# Designing an antibody against a cyanobacterial endonuclease domain protein

The target is a restriction endonuclease domain-containing protein from unclassified Cyanobacteriota.

Target sequence: MIPENLLNQAARWGFRYEVDKCGMTSIYSNNPDDRWKLELVSDRWILKINEIPQINFVSTEALQFLERQWLQNKTNNSGETDTE

Starting antibody Fv, numbered sequentially along each chain: VH: QVQLVQSGAEVKKPGASVKVSCKASGYISDDSTLSWVRQAPGQGIEWMGWIIEYLVAANYAQKVQGRVTMTTDRSTSTAYMDLRSLRSDDTAVYYCAREIYEEDDDDDSVHRVDVWGQGTTVTVSS VL: DVVMTQSPLSLPVTLGQPASISCRSSQSLYLGGYAVLLNWFQQRPGQSPRRLIYKNSNRDSGVPDRFSGSGSGTDFTLKISRVEAEDVGFYYCMQDVFSRRTFGGGTKVEIK

The predicted pose of the binder on its target:
């Protein structure tokens, strides 16, 4: 399945993605200190941390993960006094 | 060698909550997956959920969605499973489990080690 | 969720003889270059579960070589080449191809 809608939303949130020579799609954090990536294999997004596979998301779960990471990055960037 | 040590047995009434702890006795990185499962008396194993501390990420089995919260406390190397609105069919032994990854210097392969807690019996009765 | 169906539910075996346990999934457990994400667990009486096999055919550390896993697509098998008394207990398959993992219903192995 072509994940164009997911990739477009990831790009709007500021994540970057790559498609390698073999057609392999990966989504990376725009924060260089992050150790995760999402790698598309067939119809699952594999969450890898330090290149070790951890969780296999379906597309909706991958979007939820990206949204949470985007919100967390926004909170950290916009102010530390805004919590609770 | 990492060991997972769980809190002691609990007896609860329907409608109450229980919080089971799972403490690691050695170093655990914040990026490995911790899972919780349970086993009712005379029954098979049922997966309840996983959590990854680094990402503040968790997912729960649909049967317990809305009633369970899984958390971690890095300072004490302890994970928690909080199950609310208990029913009699929540009576089970609850286990935590982790995968720990090791690398060989001469090999690109990642060696996996499976570690389980000893189990925590939770009994829900009126 | 993926439904995992094990057979038989009960498997009486003679010591020294082979045993075979089947597991069928409601969906393919193949995930591209990661092979087949099917695991097997053993639970001896009164003990915590123990993983025997990961990724369909890889034995976990300390698992005797009389245990082997095989299969593809939706049909998987755990084999014990020569059953020993310590192999008594329950055996479960589990799929790890989705984030919501599911176990099979279990197979009881007992000595005749």
């Amino acid at each position: 399945m072509i994940p164009e809608n997911l990739l477009n939303q990831a790009a709007r949130w500021g994540f970057r993605y790559e498609v390698d020579k073999c057609g392999m799609t990966s989504i990376y954090s725009n924060n260089p200190d992050d150790r995760w990536k999402l790698e598309l294999v067939s119809d699952r997004w594999i969450l890898k941390i330090n290149e070790i596979p951890q969780i296999n998301f379906v597309s909706t779960e991958a979007l939820q993960f990206l949204e949470r990471q985007w919100l967390q990055n926004k909170t950290n960037n916009s102010g530390e006094t805004d919590t609770e | 060698q990492v060991q997972l040590v769980q809190s002691g047995a609990e007896v609860k009434k329907p409608g109450a909550s229980v919080k089971v702890s799972c403490k690691a006795s050695g170093y655990i990185s914040d990026d490995s997956t911790l899972s919780w499962v349970r086993q009712a008396p005379g029954q098979g194993i049922e997966w309840m959920g996983w959590i990854i501390e680094y990402l503040v990420a968790a997912n729960y089995a649909q049967k317990v969605q809305g009633r369970v919260t899984m958390t971690t406390d890095r300072s004490t190397s302890t994970a928690y499973m909080d199950l609310r609105s208990l029913r009699s069919d929540d009576t089970a032994v609850y286990y935590c489990a982790r995968e720990i990854y090791e690398e060989d210097d001469d090999d690109d392969s990642v060696h996996r080690v499976d570690v389980w807690g000893q189990g925590t019996t939770v009994t829900v009765s009126s | 969720d993926v439904v995992m169906t094990q057979s038989p539910l009960s498997l009486p075996v003679t010591l020294g003889q082979p045993a075979s346990i089947s597991c069928r999934s409601s969906q393919s457990l193949y995930l591209g270059g990661y092979a087949v994400l099917l695991n097997w667990f053993q639970q001896r009486p009164g003990q915590s579960p123990r993983r025997l096999i990961y990724k369909n055919s890889n034995r976990d550390s300390g698992v005797p070589d009389r245990f082997s896993g095989s299969g593809s697509g939706t049909d998987f098998t755990l084999k014990i080449s020569r059953v020993e008394a310590e192999d008594v207990g329950f055996y479960y398959c589990m799929q790890d191809v989705f984030s919501r993992r599911t176990f099979g219903g279990g197979t009881k192995v007992e000595i005749k």

All structures and binding effects here are computed predictions rather than measurements, so experiments might tell a different story.

## CDR-H2, CDR-H1 and CDR-L1

Q: Is VH L55N predicted to weaken or strengthen binding to the target?

A: It weakens predicted binding sharply. VH L55 sits against target W36, L47, I49 and F65, and with asparagine there the complex has no reliable modelled arrangement. A polar amide is probably a poor match for this hydrophobic patch. The starting design remains the running best.

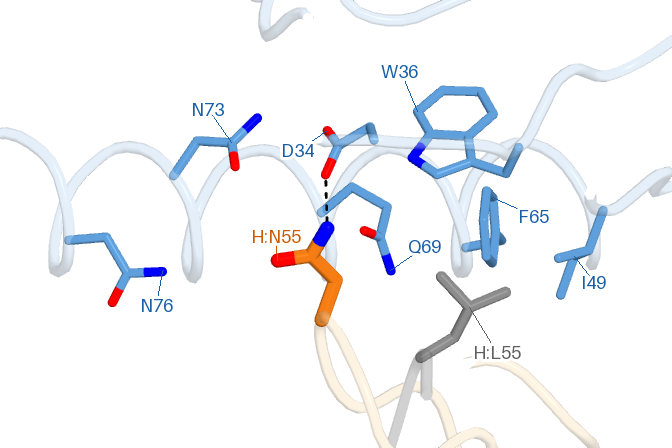
VH L55N is shown with the old side chain in gray, the new one in orange and target residues, including W36, I49 and F65, in blue. Throughout, dashed lines are the polar contacts of just the one model drawn; the text follows the consensus of the predictions, so the two can differ.

Q: Do VH D31E and VH E99R together strengthen the binder's predicted hold on the target?

A: Yes, predicted binding strengthens, and both replacements enter the running best. At VH 31, glutamate keeps aspartate's contact with target I49 and hydrogen bond to N50, and its extra length adds packing and a salt bridge with target R35. VH 99 makes no consistent target contact before or after. The salt bridge is a tempting explanation, but this trial cannot separate the two replacements.

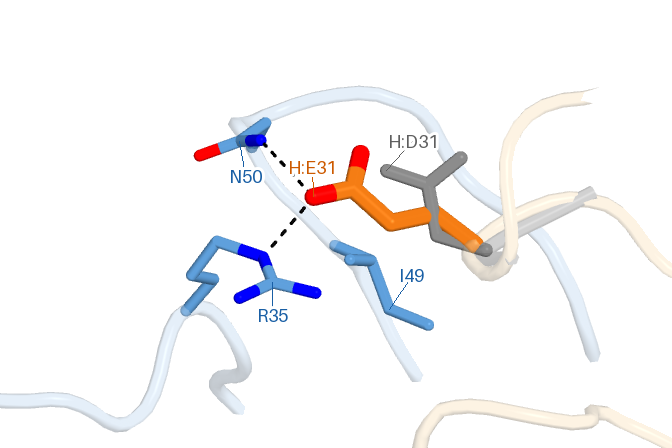
VH D31E is shown with target R35, I49 and N50.

Q: In predicted binding, is VL L31V an improvement or a regression over the running best?

A: A regression. Leucine lies across target strand residues V41, R44 and I46, whereas valine reaches only R44. The hydrogen bond from VH N59 to target E61 also disappears. Valine is still hydrophobic, but it seems too short to cover this surface.

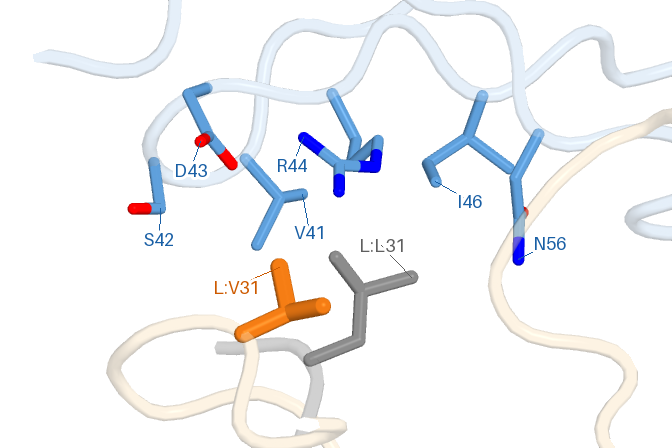
VL L31V is shown with target V41, R44 and I46.

## CDR-H2 and the target helix

Q: Is the variant with VH E31Q and VH L55M a predicted improvement over the running best?

A: No, it's a step backward. Neutral glutamine keeps the contacts with target I49 and N50 and gains a backbone hydrogen bond to Q54, but gives up the packing and salt bridge with R35. Methionine retains target W36, L47 and F65 while losing I49. Either replacement could be responsible.

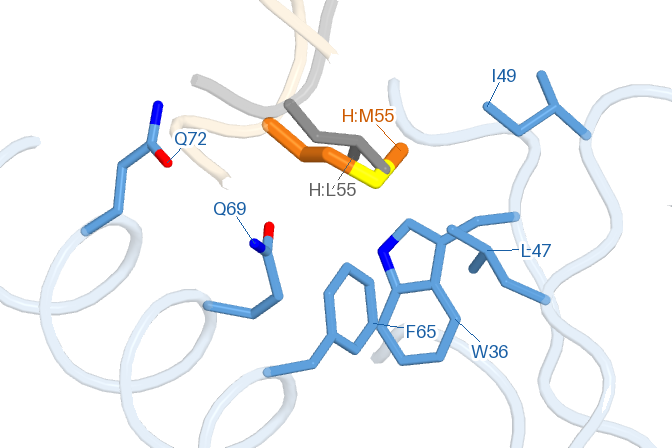
VH L55M is shown with target W36, L47, I49 and F65.

Q: Do VH S32N, VH L55M and VL F98Y weaken or strengthen modelled binding?

A: They weaken it in the model. VH 32 only grazes target Q54 as either residue. Tyrosine at VL 98 preserves the ring's contacts with target R44 and V58 and adds a hydrogen bond to R44. Methionine, however, loses target L47 and I49. It has now appeared in two setbacks, which suggests that branched leucine fits better, though neither trial isolates it.

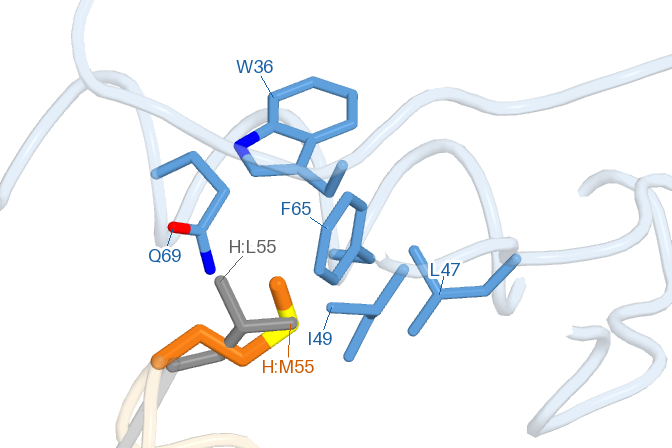
VH L55M is shown among target W36, L47, I49, F65 and Q69.

Q: Is VH A57L expected to strengthen the binder's hold on the target?

A: Yes, predicted binding strengthens, and the replacement joins the running best. Alanine hardly reaches target R68, while leucine rests against both F65 and R68 on the helix. The backbones of VH L55 and V56 gain hydrogen bonds to target R68, and VH E31 settles against target N50.

The larger side chain plausibly fills spare room and seats the loop. That appears to outweigh losing the contact of VH W50 with target F57 and the hydrogen bond from VH N59 to target E61.

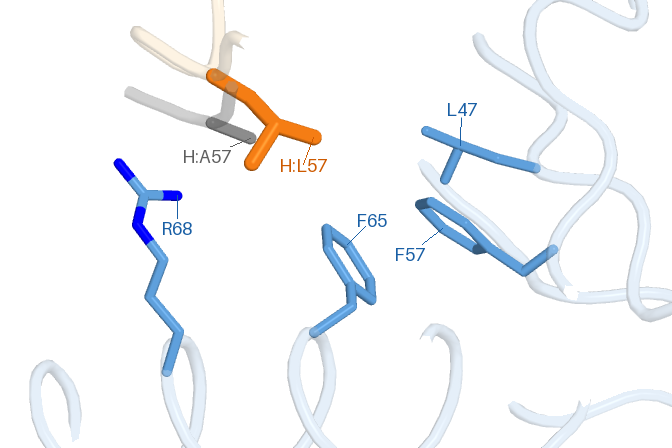
VH A57L is shown with target L47, F57, F65 and R68.

## Around target R35, Q54 and E61

Q: For predicted binding, is VH T33S with VH Y54T an improvement or a regression?

A: A large regression. Serine at VH 33 loses threonine's hydrogen bonds to target Q54. At VH 54, tyrosine lies against target R35 and I49 and hydrogen bonds to the R35 backbone, while threonine merely brushes I49. VH D30 and E31 also lose their salt bridges to target R35, so the ring may help position that arginine. New contacts with target I52 and Q54 do not make up for the pair's losses.

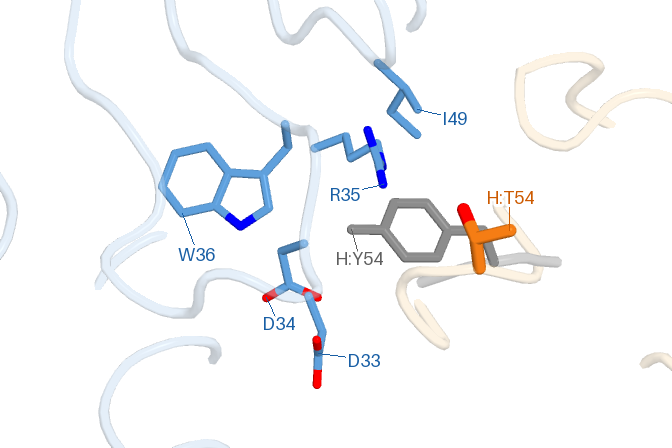
VH Y54T is shown with target D34, R35, W36 and I49.

Q: Is the variant with VH S32L and VH Y54W expected to bind better than the running best?

A: No, it's a long step backward. Leucine trades a faint touch on target Q54 for packing against I52. Tryptophan spreads over target D34, R35, W36 and I49 but lacks tyrosine's hydrogen bond to the R35 backbone. Meanwhile, VH L55 loses its hydrogen bond to target R68, and VH L57 its packing there. The added bulk may shift CDR-H2 on the helix, so more local contact need not mean a better overall fit.

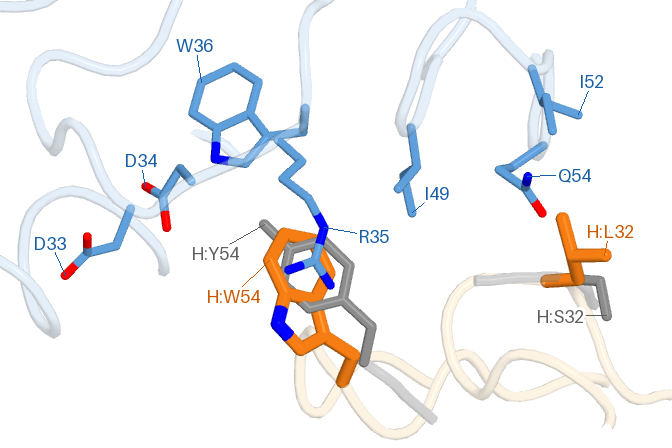
VH Y54W and VH S32L are shown with target R35, W36, I49, I52 and Q54.

Q: Do VH S32Y and VL S99H weaken or strengthen predicted binding?

A: They weaken it greatly in the prediction. The new tyrosine only skims target I52 and Q54, adding little over serine. Histidine keeps a hydrogen bond to target E61 and leans against it, but the backbone-to-backbone hydrogen bond between VL 99 and target N56 is gone. VL F98 also leaves target V58. A small residue may be what lets these backbones meet, although VH S32Y could share the blame.

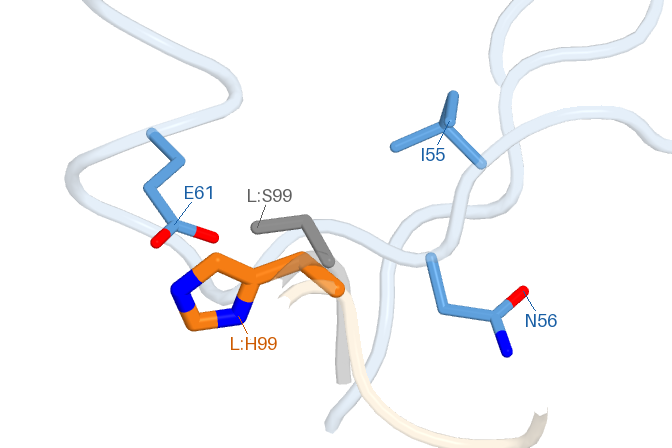
VL S99H is shown with target I55, N56 and E61.

Q: Do VH Y54K, VH L57S and VL S99H strengthen the modelled hold on the target?

A: No, predicted binding gets much weaker. The binder cannot be placed with confidence, so its new contacts are unknown. The replacements remove the ring beside target R35 and I49, the leucine against target F65 and R68, and the serine paired with target N56. Disturbing all these sites at once is probably too much, but their separate costs are unclear.

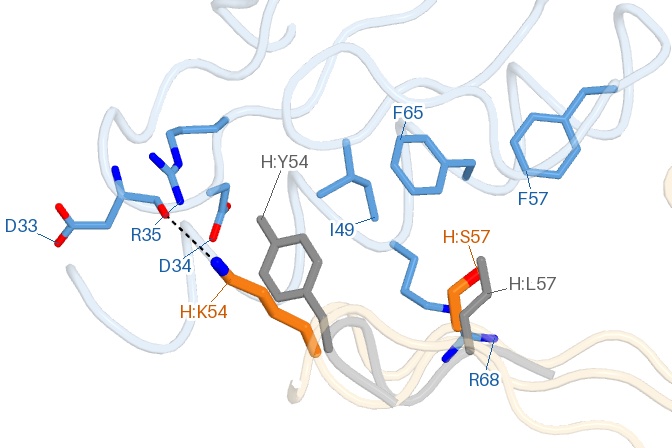
VH Y54K and VH L57S are shown with target R35, I49, F65 and R68.

## Across the VH loops

Q: In modelled binding, is VH Y101T an improvement or a regression over the running best?

A: Neither; it performs on par, and tyrosine stays. Both residues rest against target I52, suggesting that this CDR-H3 contact does not require a ring. The hydrogen bond from VL S99 to target E61 drops out at no evident cost.

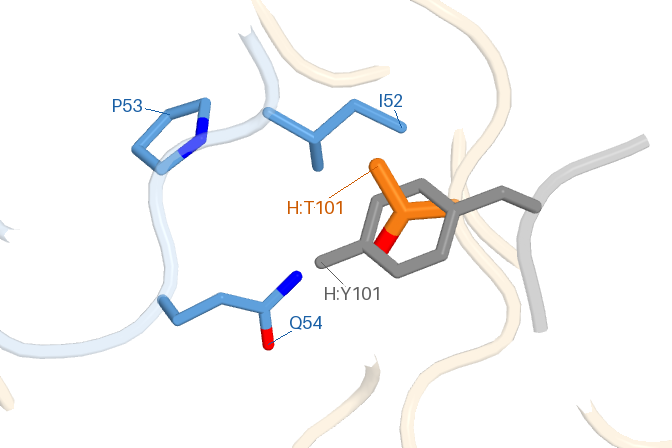
VH Y101T is shown with target I52, P53 and Q54.

Q: Is VH V56N a predicted improvement over the running best?

A: No, it's on par, so valine is kept. VH 56 hydrogen bonds to target R68 through its backbone, as either valine or asparagine. That probably explains why a polar side chain is tolerated here, even though neighboring VH L55 slips off target I49.

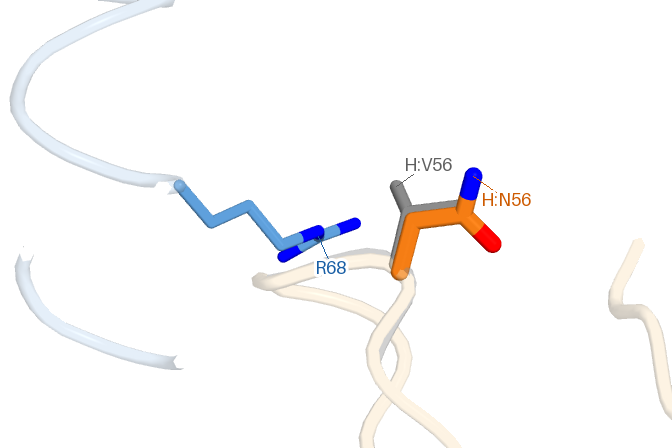
VH V56N is shown with target R68.

Q: Is VH Y54Q expected to weaken or strengthen binding?

A: It weakens predicted binding. Glutamine contacts target D34 and hydrogen bonds to its backbone, abandoning tyrosine's partners, target R35 and I49. VH D30 and E31 again lose their salt bridges to target R35. VH W50 gains contact with target F57 and VH L55 with target D34, without making up the difference. This lone replacement supports the idea that tyrosine organizes the contacts around the arginine.

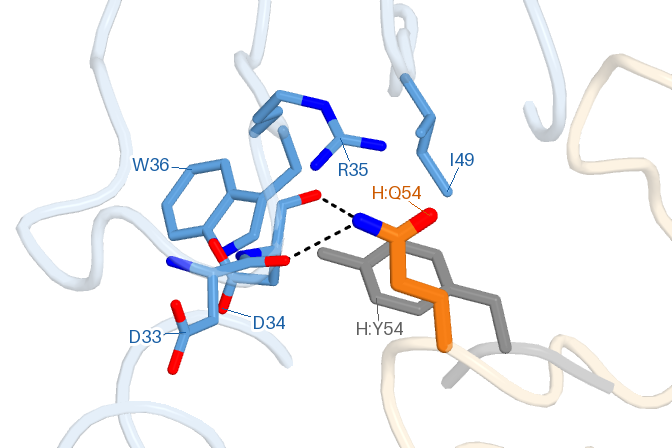
VH Y54Q is shown with target D34, R35, W36 and I49.

Q: Does VH E31D, a return to the starting residue, strengthen the predicted hold on the target?

A: No, predicted binding stays roughly where it was, and glutamate remains. Aspartate keeps the contact with target I49 and the hydrogen bond to N50, but loses the R35 salt bridge and the packing against R35 and N50. That bridge therefore looks dispensable here, perhaps because VH D30 supplies its own. The earlier gain may owe something to VH E99R, though no contact shows how.

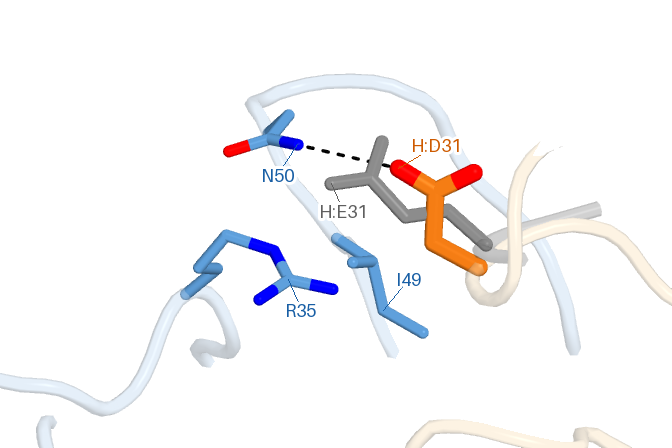
VH E31D is shown with target R35, I49 and N50.

## CDR-L3, the target strands and nearby VH loops

Q: For predicted binding, is VL V97D an improvement or a regression?

A: A large regression. With valine, the backbone hydrogen bonds to target R44 and N56; with aspartate, only the N56 bond survives. VL D96 loses its own bond to target N56, VL F98 comes off target R44, and VH L57 comes off target R68. Fresh contacts appear at target P53, Q54 and I55. An acid might seem attractive near an arginine, but no salt bridge forms, and a negative charge beside VL D96 may instead unsettle the loop.

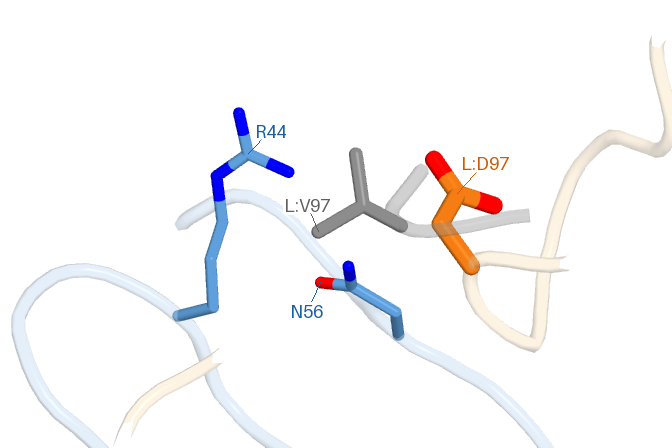
VL V97D is shown with target R44 and N56.

Q: Is the variant with VH T33V, VH A58T and VL V97Q a predicted improvement over the running best?

A: Yes, an improvement, and all three replacements carry forward. Valine at VH 33 swaps threonine's hydroxyl for a methyl group. It gives up the side-chain hydrogen bond to target Q54, keeps the backbone one, and nestles against target Q54 and I55. VH 58 has no lasting target contact in either form. Elsewhere, VH L55 leaves target I49, and VL S99 loses its bond to target E61.

Like aspartate, glutamine at VL 97 keeps the backbone bond to target N56, while its bond to target R44 and that of VL D96 to target N56 vanish. Those losses alone therefore seem not to explain aspartate's result, leaving charge a likelier cause. The new packing at VH 33 may drive the present gain, but none of the three is tested alone.

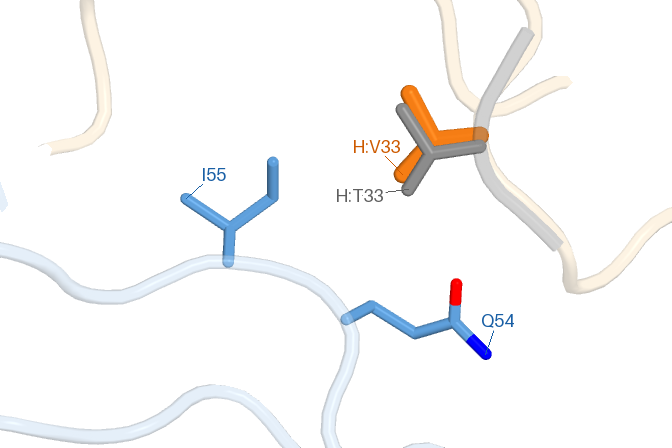
VH T33V is shown with target Q54 and I55.

Q: Does VH H111K weaken or strengthen computed binding?

A: Neither; the prediction is steady, and histidine stays. Neither side chain engages the target consistently. VH Y101 loses its contact with target I52 without a clear penalty.

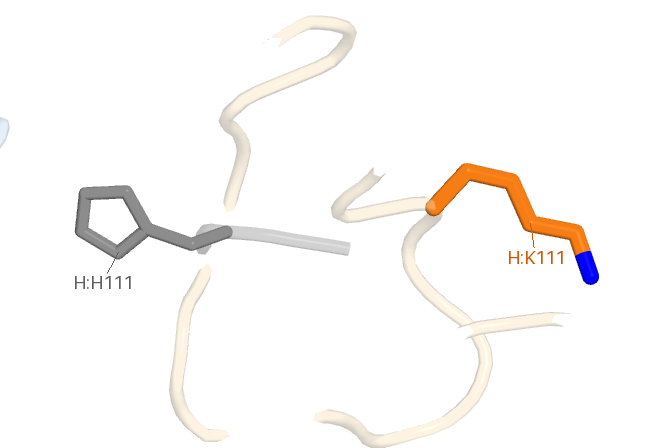
VH H111K is shown with the old binder laid onto the new pose and no target residue close enough to draw.

## The whole interface

The best design overall carries VH D31E, T33V, A57L, A58T and E99R, together with VL V97Q. It is predicted to bind far better than the starting design, and its interface is modelled with confidence.

Final sequence: VH: QVQLVQSGAEVKKPGASVKVSCKASGYISDESVLSWVRQAPGQGIEWMGWIIEYLVLTNYAQKVQGRVTMTTDRSTSTAYMDLRSLRSDDTAVYYCARRIYEEDDDDDSVHRVDVWGQGTTVTVSS VL: DVVMTQSPLSLPVTLGQPASISCRSSQSLYLGGYAVLLNWFQQRPGQSPRRLIYKNSNRDSGVPDRFSGSGSGTDFTLKISRVEAEDVGFYYCMQDQFSRRTFGGGTKVEIK

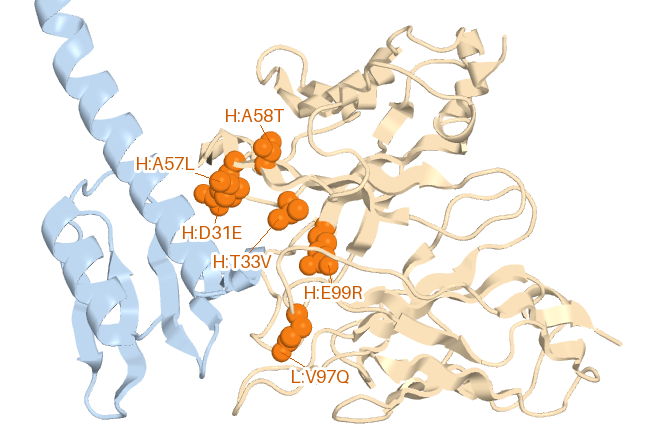
The final complex is shown with the target in pale blue, the binder in pale orange and the side chains that differ from the start as orange spheres.

The predictions favor hydrophobic side chains where CDR-H2 meets the target helix: leucine at VH 55 against target F65, and leucine at VH 57 against target F65 and R68. They also favor tyrosine at VH 54, which combines ring packing with a hydrogen bond to the target R35 backbone. Acidic residues at VH 30 and 31 accompany it, with aspartate and glutamate about equal at VH 31.

Along the target strands, the predictions favor leucine's reach at VL 31, and backbone hydrogen bonds from VH 33 to target Q54 and from VL 97 and 99 to target N56. Valine at VH 33, an uncharged residue at VL 97 and a small serine at VL 99 suit that arrangement, though much of this evidence comes from combined replacements. VH 56, 101 and 111 each tolerate the one alternative tried.

The clearest things to avoid, by these predictions, are polar asparagine at VH 55, replacing the tyrosine at VH 54, shortening VL 31 and placing aspartate at VL 97. Methionine at VH 55, histidine at VL 99 and larger residues at VH 32 also deserve caution, since they appear only in combinations predicted to bind less well.